# Mutating an antibody Fv against a winged helix DNA-binding protein

The target was a winged helix DNA-binding protein from an Actinomycetes bacterium: MRKEVSSEDQAAQSIHLLSRHAHVLLILVKDPMVTIREISFVLDVTERTVLRILNQLEEQGFLRIERRGRNNSYRVLLDAESSSRFEKGCTVRDVVGLVKSQEHINEEPVEGI

The starting Fv, numbered sequentially along each chain: VH: DVQLQESGPGLVKPSQSLSLTCTVTGYYSSRYIFFNWIRQFPGNKLEWMGYILDDGDISYNPSLKSRISITRDTSKNQFFLQLNSVTTEDTATYYCAILQAEMEYWGQGTLVTVSA VL: DIVLTQSPTIMSVSPGEKVTLTCSASSSIEFDDLYWYQQKPGSSPKVWIYSASKLASGVPARFSGSGSGTSYSLTISSMEAEDAASYFCLQATSSPGTFGGGTKLELK

In silico complex, binder last:
Amino acid sequence: MRKEVSSEDQAAQSIHLLSRHAHVLLILVKDPMVTIREISFVLDVTERTVLRILNQLEEQGFLRIERRGRNNSYRVLLDAESSSRFEKGCTVRDVVGLVKSQEHINEEPVEGI
Amino acid sequence: DVQLQESGPGLVKPSQSLSLTCTVTGYYSSRYIFFNWIRQFPGNKLEWMGYILDDGDISYNPSLKSRISITRDTSKNQFFLQLNSVTTEDTATYYCAILQAEMEYWGQGTLVTVSA
Amino acid sequence: DIVLTQSPTIMSVSPGEKVTLTCSASSSIEFDDLYWYQQKPGSSPKVWIYSASKLASGVPARFSGSGSGTSYSLTISSMEAEDAASYFCLQATSSPGTFGGGTKLELK
């Protein structure tokens, strides 16, 4: 039988305003040395899927994967532009800039002013 | 040319351990490589068993996690499956495979029969 | 575990006909990380389609893949004798990775 839904489970059921690929870019900007296992834990997907996402992002020019010793480091190409019909002219910098730090939120809702 | 070959006993008694070796020859990708074990039961059902990543990270199918061990010997280009406490339901063709994005290489498979 | 359902179990198709094989998931496959494999008797499975729609190297252009979320399809625009095989879908997004039960495609 299904357990009661916790607040964490309810958050996992919420609509994402940004794509899961954008979620990966946000993780990489915050921590360029993050491991595939850490990304898989944050996103709740397999390491195999994380690798596919990273390769897709590199293939499309949003990311460069660089080897640093035994680990990879990631350089997000902030000036890269989306070719998506709804995102023409939008850069990775624009997308990442929409998300504020959770520890420091200083913007008020625009519509509420 | 990347090729994989499974080897090990074709017959195992119930309650014993199944041990297989995958020998890899040829080319490796320079990026993350997943070294997988997959089995195919009589009736053709496929089951992913687990992998070891080239950096040593391991992932197992939870249905097997108490019985399975996957290890690797990088100096011999080999990786290994151990499945403990087998039953006749573990009778299957066992494949090793390297799975990654656009490059997948599978061994020919080896039948392992579990019977008294 | 995500259950992948492939129907029918066996499909017989005449040469030149369009073939559509389906794979339904019990929950959404994130990132469309859905694979199709072809397996002929006596051989190991071969990746045929990855990322739901991308053809693996050497796969004839008459094959295509489509779908998202919980519903995926493999299409052959014109059936050829060499396409007779079993086809399996695999999701690798959620651990454990799981295969569908397969569809055996036969030449009528």
């Amino acid at each position: 039988m299904r357990k009661e839904v916790s607040s964490e489970d309810q958050a996992a059921q919420s609509i994402h305003l940004l794509s899961r690929h954008a979620h990966v870019l946000l993780i990489l900007v915050k921590d360029p040395m993050v491991t595939i296992r850490e990304i898989s834990f944050v996103l709740d997907v397999t390491e195999r899927t994380v690798l596919r996402i990273l390769n897709q992002l590199e293939e499309q020019g949003f990311l460069r994967i660089e080897r640093r010793g035994r680990n990879n480091s990631y350089r997000v190409l902030l000036d890269a532009e989306s070719s998506s019909r709804f995102e023409k002219g939008c850069t990775v910098r624009d997308v990442v800039g929409l998300v504020k730090s959770q520890e420091h939120i200083n913007e008020e809702p625009v519509e509420g002013i | 040319d990347v090729q994989l070959q499974e080897s090990g006993p074709g017959l195992v008694k119930p309650s014993q351990s199944l041990s297989l070796t995958c020998t890899v020859t040829g080319y490796y990708s320079s990026r993350y490589i997943f070294f997988n074990w997959i089995r195919q039961f009589p009736g053709n059902k496929l089951e992913w068993m687990g992998y070891i990543l080239d950096d040593g990270d391991i992932s197992y199918n939870p249905s097997l996690k108490s019985r399975i061990s996957i290890t690797r010997d990088t100096s011999k280009n080999q990786f290994f499956l151990q499945l403990n406490s087998v039953t006749t339901e573990d009778t299957a063709t066992y494949y090793c495979a390297i799975l990654q994005a656009e490059m997948e290489y599978w061994g020919q498979g080896t039948l392992v029969t579990v019977s008294a | 575990d995500i259950v992948l359902t492939q129907s029918p179990t066996i499909m017989s198709v005449s040469p030149g006909e369009k073939v559509t094989l389906t794979c339904s998931a019990s929950s959404s496959i994130e990132f469309d990380d859905l694979y199709w494999y072809q397996q002929k008797p006596g051989s190991s499975p071969k990746v045929w389609i990855y990322s739901a729609s991308k053809l693996a190297s050497g796969v004839p252009a008459r094959f295509s893949g489509s779908g998202s979320g919980t519903s995926y399809s493999l299409t052959i625009s014109s059936m050829e004798a060499e396409d007779a095989a079993s086809y399996f879908c695999l999701q690798a997004t959620s651990s454990p990775g799981t295969f569908g039960g397969g569809t055996k495609l036969e030449l009528k």

All structures and effects on binding described here are computational predictions, not measurements.

## Round 1: VH Leu99Tyr/VL Gly97Phe

As a result of VH Leu99Tyr/VL Gly97Phe, predicted affinity rose. In CDR-H3, Tyr99 kept the leucine's packing against target Arg48. In CDR-L3, Gly97 had made no steady contact, whereas Phe97 reached target Thr46 and Arg48. Aromatic rings stack well against arginine, which may explain the gain, though neither mutation was tested alone. This variant became the parent sequence.

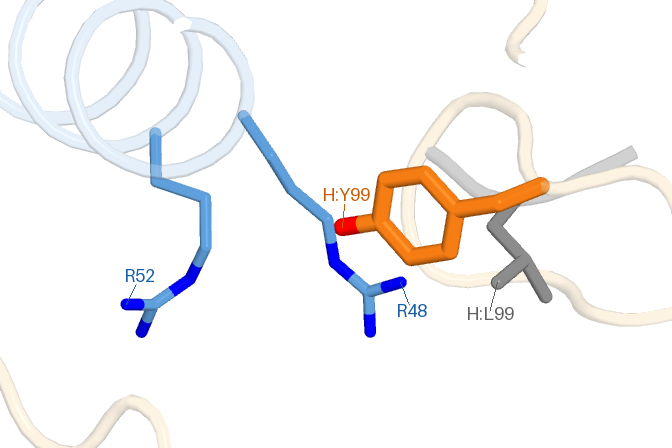
VH Leu99Tyr beside target Arg48 and Arg52, with the old side chain gray, the new one orange and target residues blue. Dashes in these pictures mark polar contacts in a single prediction; the discussion ignores those that don't recur across predictions.

## Round 2: VH Ile33Tyr

With VH Ile33Tyr in place, the binder was predicted to match the parent sequence. Neither side chain at this CDR-H1 position held a steady target contact, so the ring apparently had little to offer. Contacts changed elsewhere without net benefit, and Ile33 stayed.

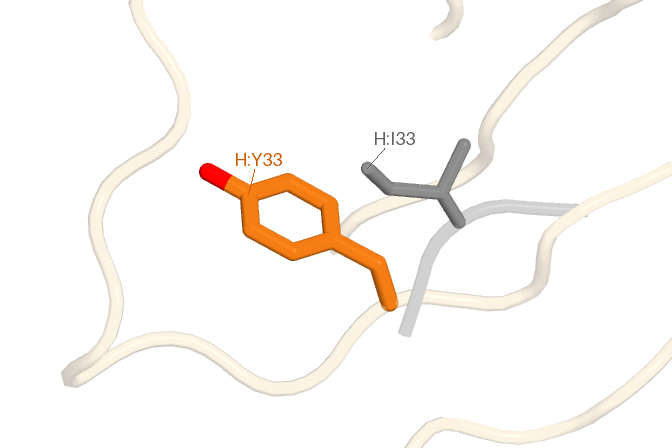
VH Ile33Tyr, with no target residue near enough to draw.

## Round 3: VL Asp32Asn

VL Asp32Asn probably made no difference to predicted binding. Both residues only grazed target Arg52, suggesting that this CDR-L1 charge contributed little at this stage. Asp32 was retained.

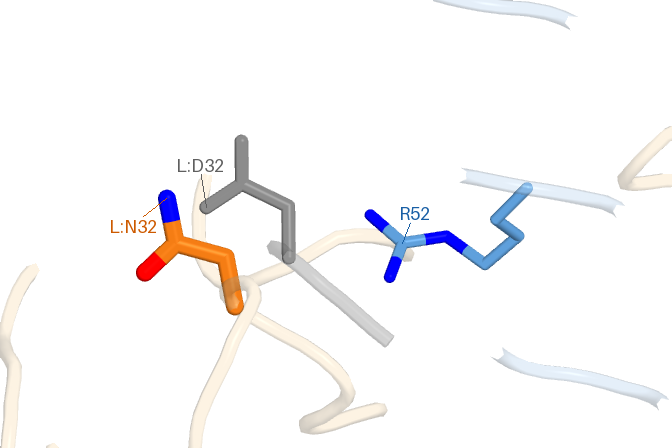
VL Asp32Asn near target Arg52.

## Round 4: VH Arg31Tyr/VH Leu53Met/VL Phe31His

The VH Arg31Tyr/VH Leu53Met/VL Phe31His variant was predicted to perform far worse than the parent sequence and was discarded. It could not be placed reliably on the target. VH Arg31 had sat near the like-charged target Arg67, and VH Leu53 had brushed target Ile36 and Glu47. VL Phe31 had packed against target Arg20, His21, Thr49 and Ile53, so its replacement by a smaller, polar ring was a plausible but unproven cause.

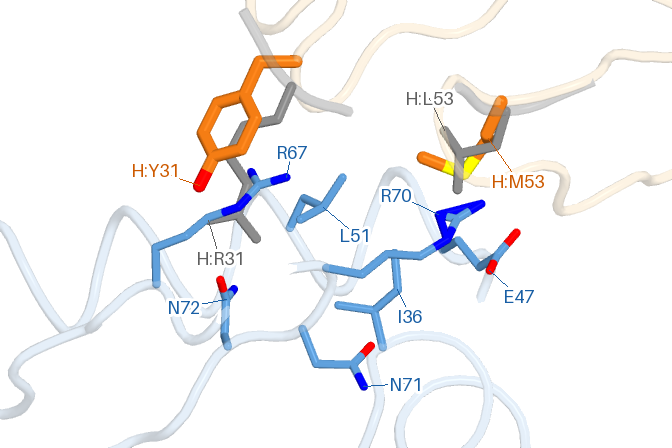
VH Arg31Tyr/VH Leu53Met overlaid on the parent pose, with target residues including Ile36, Glu47 and Arg67.

## Round 5: VH Asp54Pro/VL Asp32Tyr/VL Asp33Ile

After VH Asp54Pro/VL Asp32Tyr/VL Asp33Ile, predicted affinity fell sharply, and no dependable pose emerged. VH Asp54 and VL Asp32 had made only glancing contacts. VL Asp33, however, had hydrogen-bonded to target Thr49 and formed a salt bridge with target Arg52, and an isoleucine side chain can do neither. Proline might also have distorted CDR-H2. The parent sequence stood.

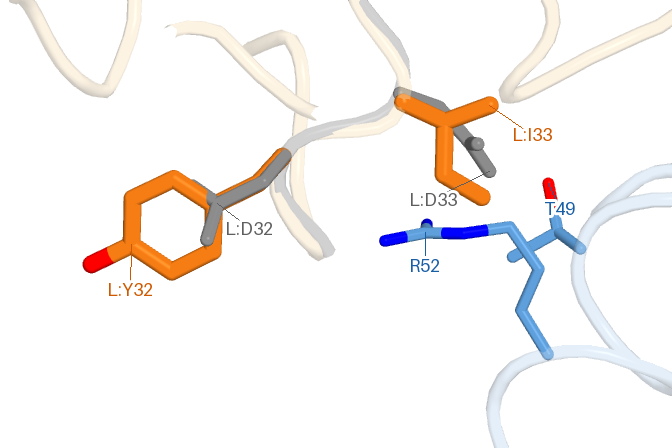
VL Asp32Tyr/VL Asp33Ile overlaid on the parent pose, beside target Thr49 and Arg52.

## Round 6: VL Asp33Arg

With VL Asp33Arg alone, the binder appeared to fall far short of the parent sequence in modelled binding, again without a reliable pose. The mutation replaced the acidic partner of target Thr49 and Arg52 with a long, positive side chain. Lost bonds, repulsion and extra bulk could all have contributed. Asp33 stayed.

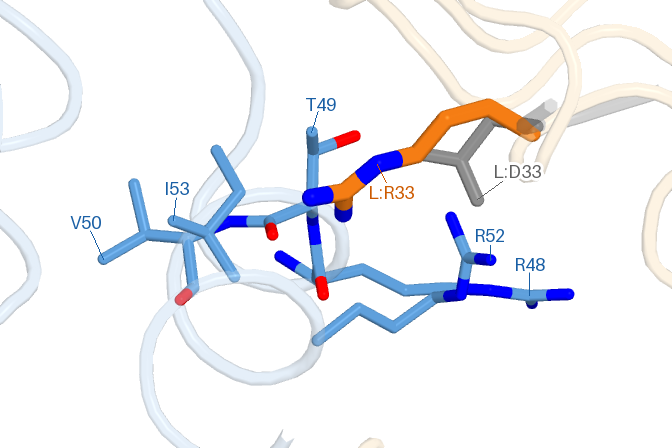
VL Asp33Arg overlaid on the parent pose, with target residues including Arg48, Thr49 and Arg52.

## Round 7: VH Tyr99Asp/VL Asp33Lys

VH Tyr99Asp/VL Asp33Lys severely impaired predicted binding and was dropped. The binder's position became uncertain. The pair removed the ring lying against target Arg48 and again reversed the charge facing target Arg52. Given round 6, lysine could have accounted for the loss, leaving the effect of VH Asp99 unknown.

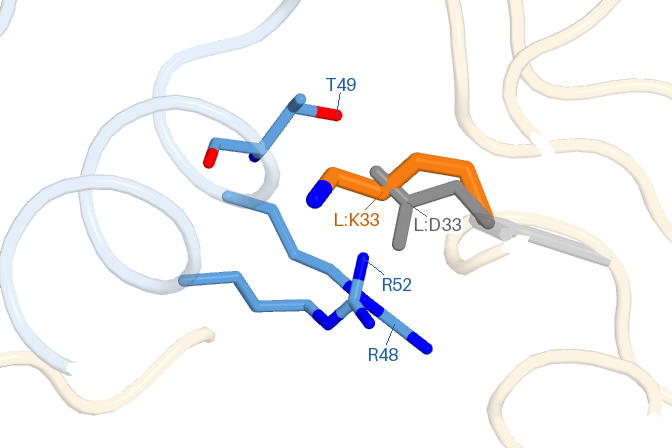
VL Asp33Lys overlaid on the parent pose, near target Arg48, Thr49 and Arg52.

## Round 8: VH Glu104Leu/VL Phe31His

In the prediction, the VH Glu104Leu/VL Phe31His variant performed worse than the parent sequence and was set aside. VH Glu104 in CDR-H3 had formed a salt bridge with target Arg48, and VL Phe31 had covered the patch around target Arg20 and Ile53. Neither replacement made steady contact. VL Asp33 picked up Arg48 but let go of target Thr49, an exchange that apparently did not cover the losses.

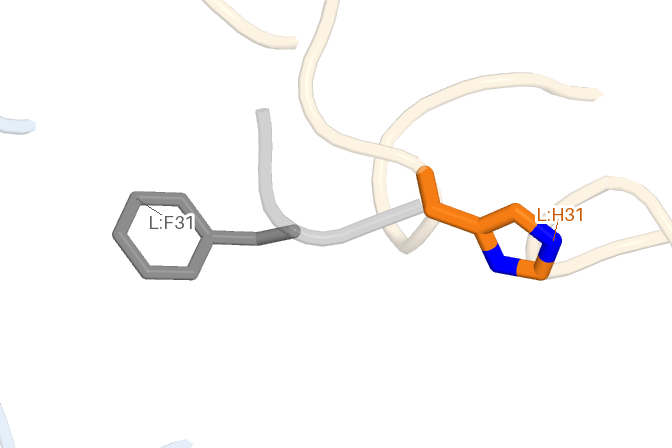
VL Phe31His with the parent overlaid on the new pose and no target residue near enough to draw.

## Round 9: VL Glu30Trp/VL Tyr35Glu/VL Ala92His

As a result of VL Glu30Trp/VL Tyr35Glu/VL Ala92His, computed affinity declined. Trp30 packed against target His16 and Arg20 but gave up the glutamate's salt bridge to Arg20. Glu35 traded packing on target Arg48 for a salt bridge, while His92 retained links to target Thr46, Arg48 and Thr49. The pose shifted, and VH Glu102 lost its salt bridge to target Arg52. These mixed changes singled out no cause, and the parent sequence was kept.

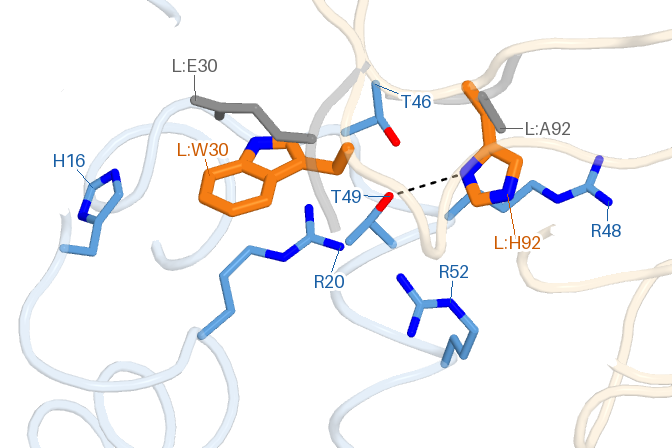
VL Glu30Trp/VL Ala92His with the parent overlaid on the new pose, near target residues including His16, Arg20, Thr46 and Thr49.

## Round 10: VH Phe34Trp/VL Asp32Tyr/VL Asp33Gly

With VH Phe34Trp/VL Asp32Tyr/VL Asp33Gly in place, the binder was predicted to underperform the parent sequence badly. It docked differently. VH Phe34 had rested on target Glu47, Arg48 and Leu51, but Trp34 lay against target Arg67, Gly69 and Arg70. VL Tyr32 met target Met33 and Arg68, and VL Gly33 hardly touched the target. Losing the aspartate, perhaps together with crowding by tryptophan, may have unseated the original pose. None of these mutations was kept.

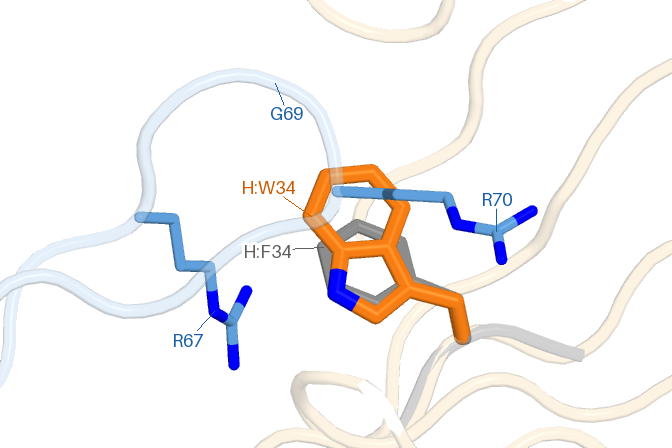
VH Phe34Trp with the parent overlaid on the new pose, beside target Arg67, Gly69 and Arg70.

## Round 11: VH Arg31Asp/VL Thr93Ser

VH Arg31Asp/VL Thr93Ser probably left modelled binding unchanged. VH Asp31 removed a positive charge near target Arg67 but scarcely reached that residue. In CDR-L3, Ser93 lost the threonine's packing on target Val45 while preserving the backbone hydrogen bond to target Thr46, which needs no particular side chain. The parent sequence remained.

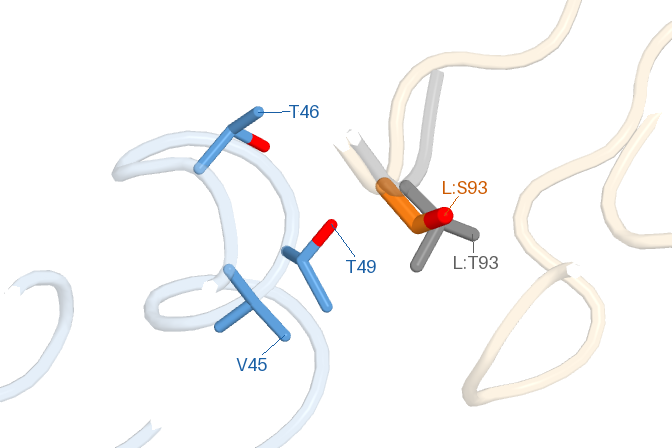
VL Thr93Ser near target Val45, Thr46 and Thr49.

## Round 12: VH Tyr32Lys/VH Phe34Leu/VH Leu53Phe

The VH Tyr32Lys/VH Phe34Leu/VH Leu53Phe variant was predicted to perform on par with the parent sequence and was not adopted. Lys32 kept the tyrosine's contact with target Leu51 but lost target Ile36 and brought a positive charge near target Arg67. Leu34 held target Arg48 and Leu51 while releasing Glu47. The larger Phe53 packed on target Ile36, Glu47 and Leu51, possibly making up for what the other mutations surrendered.

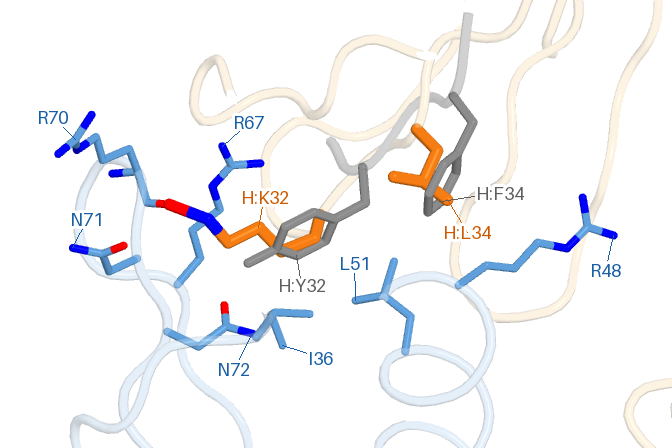
VH Tyr32Lys/VH Phe34Leu among target residues including Ile36, Arg48, Leu51 and Arg67.

## Round 13: VH Asp55Asn

As a result of VH Asp55Asn, the binder gained predicted affinity. In CDR-H2, Asp55 had made only a backbone hydrogen bond with target Arg70. Asn55 packed against that loop residue and hydrogen-bonded to target Asn71. Unlike a carboxylate, an amide can donate hydrogen bonds as well as accept them, which may have suited this spot. Although VH Asp57 lost its salt bridge to target Arg37, this variant became the parent sequence.

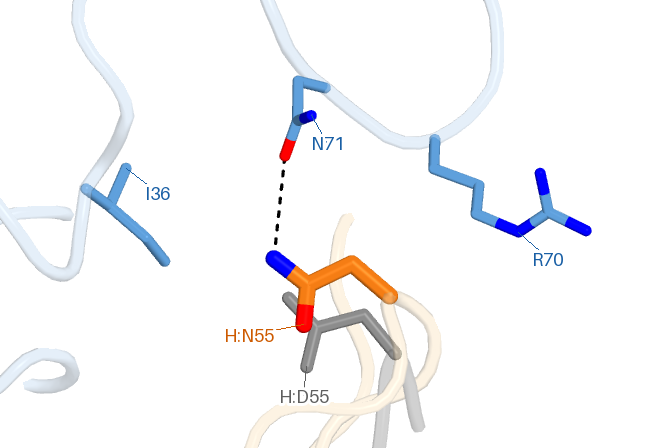
VH Asp55Asn beside target Ile36, Arg70 and Asn71.

## Round 14: VH Tyr51Phe/VL Asp32Asn/VL Asp33Ser

With VH Tyr51Phe/VL Asp32Asn/VL Asp33Ser, the binder appeared far weaker than the parent sequence in the prediction and had no trustworthy pose. VH Tyr51 had hydrogen-bonded to target Glu47, and phenylalanine lacks its hydroxyl. VL Ser33 could not replace the salt bridge to target Arg52. Since VL Asp32Asn had been neutral alone, the other mutations were likelier causes. The variant was discarded.

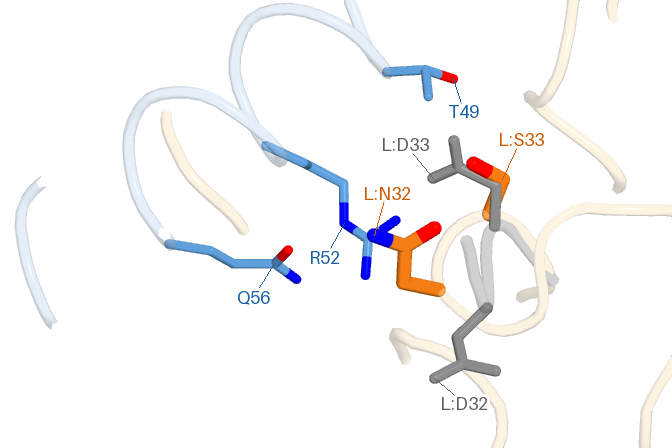
VL Asp32Asn/VL Asp33Ser overlaid on the parent pose, near target Thr49, Arg52 and Gln56.

## Round 15: VH Arg31Pro/VH Tyr32Leu/VH Phe34Leu

VH Arg31Pro/VH Tyr32Leu/VH Phe34Leu probably improved modelled binding, and this CDR-H1 variant became the parent sequence. Pro31 gave up a salt bridge to target Glu58 and packed on target Asn72. Tyr32 had reached target Ile36, Leu51, Arg67 and Asn72, whereas Leu32 settled against Leu51, Leu54, Asn55 and Ile65, a largely hydrophobic patch between helix and strand. Leu34 kept target Arg48 and Leu51, and VH Glu102 gained a hydrogen bond to target Gln56. Closer hydrophobic fit was a plausible explanation, but no mutation was isolated.

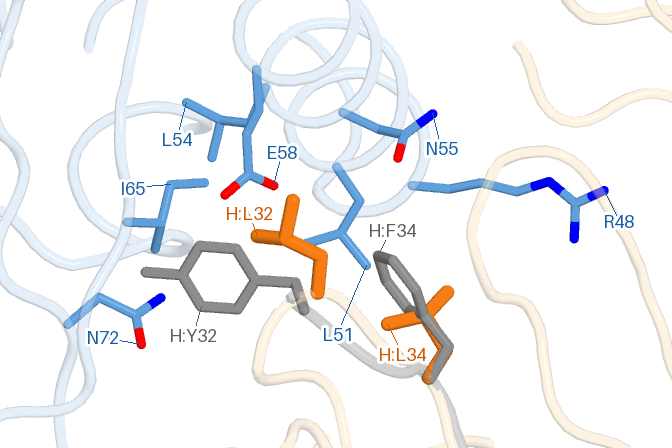
VH Tyr32Leu/VH Phe34Leu with the parent overlaid on the new pose, near target residues including Arg48, Leu51, Leu54 and Ile65.

## Round 16: VH Ser30Thr/VH Pro31Ile/VH Asn55Gln

The VH Ser30Thr/VH Pro31Ile/VH Asn55Gln variant performed about as well as the parent sequence in the prediction and was not carried forward. Thr30 preserved a backbone hydrogen bond with target Arg67. Ile31 packed on target Ile65 and Arg67 instead of Asn72, while VH Leu32 lost Ile65. The longer Gln55 left target Arg70 and Asn71 to bond with the backbone of target Ile36. These exchanges seemed to balance.

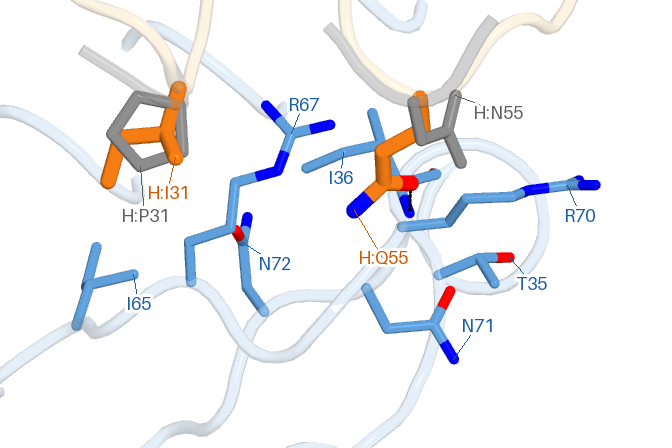
VH Pro31Ile/VH Asn55Gln among target residues including Ile36, Ile65, Arg70 and Asn71.

## Round 17: VH Pro31Thr/VH Ile33Tyr/VH Glu102Gly

Following VH Pro31Thr/VH Ile33Tyr/VH Glu102Gly, predicted affinity dropped. Thr31 still touched target Asn72 and added Arg67, and Tyr33, like isoleucine, only skimmed target Leu51. Gly102 lost the glutamate's packing on target Arg52 and Gln56 and its hydrogen bond to Gln56. That made this CDR-H3 mutation the likeliest cause, though it was not tested alone. The parent sequence was retained.

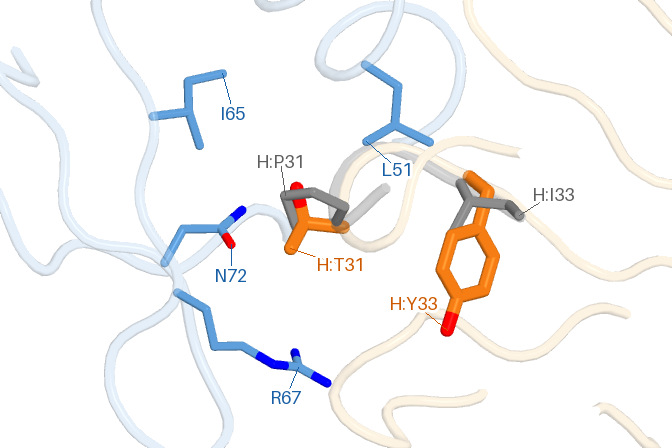
VH Pro31Thr/VH Ile33Tyr near target Leu51, Ile65, Arg67 and Asn72.

## The final design

The best design came from round 15 and carried VH Arg31Pro/Tyr32Leu/Phe34Leu/Asp55Asn/Leu99Tyr and VL Gly97Phe. It was predicted to bind far better than the starting Fv, with a confidently modelled interface.

Its sequence: VH: DVQLQESGPGLVKPSQSLSLTCTVTGYYSSPLILFNWIRQFPGNKLEWMGYILDNGDISYNPSLKSRISITRDTSKNQFFLQLNSVTTEDTATYYCAIYQAEMEYWGQGTLVTVSA VL: DIVLTQSPTIMSVSPGEKVTLTCSASSSIEFDDLYWYQQKPGSSPKVWIYSASKLASGVPARFSGSGSGTSYSLTISSMEAEDAASYFCLQATSSPFTFGGGTKLELK

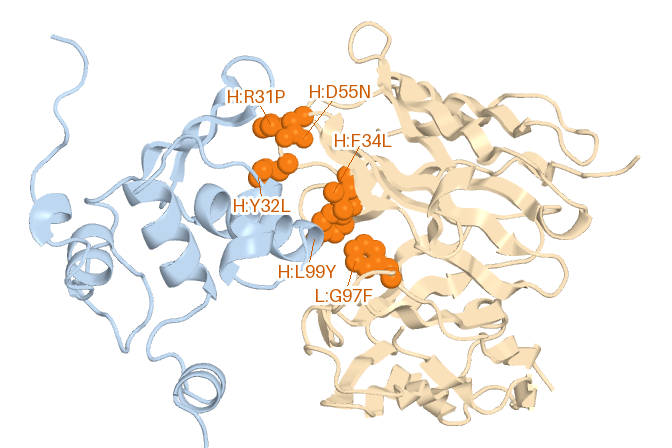
The final complex, with the target pale blue, the binder pale orange and side chains that differ from the start as orange spheres.

## What this target wants from a binder

The predictions favored a binder centered on the target helix running from Glu47 to Gln56. The clearest preference was for aspartate at VL 33, facing target Thr49 and Arg52. Every variant that replaced it fared far worse, although only arginine was tested alone. Target Arg48 was best served by aromatic rings at VH 99, VL 35 and VL 97, together with the charge of VH Glu104. VH Tyr51 and Glu102 supplied hydrogen bonds to target Glu47 and Gln56.

Around target Leu51, the favored design placed leucines at VH 32 and 34. Near target Arg70 and Asn71, a neutral amide at VH 55 did better than aspartate, while VH Asp54 and Asp57 ended up paired with target Arg67 and Arg70. VH 31 and 33 seemed comparatively tolerant.

Above all, the predictions argued against a positive charge or loss of the carboxylate at VL 33. Less certainly, because these mutations came in combinations, they disfavored stripping the acids from VH 102 and 104, removing the hydroxyl of VH Tyr51, enlarging VH 34 to tryptophan, or putting histidine at VL 31, even though Phe31 made no steady contact in the final model.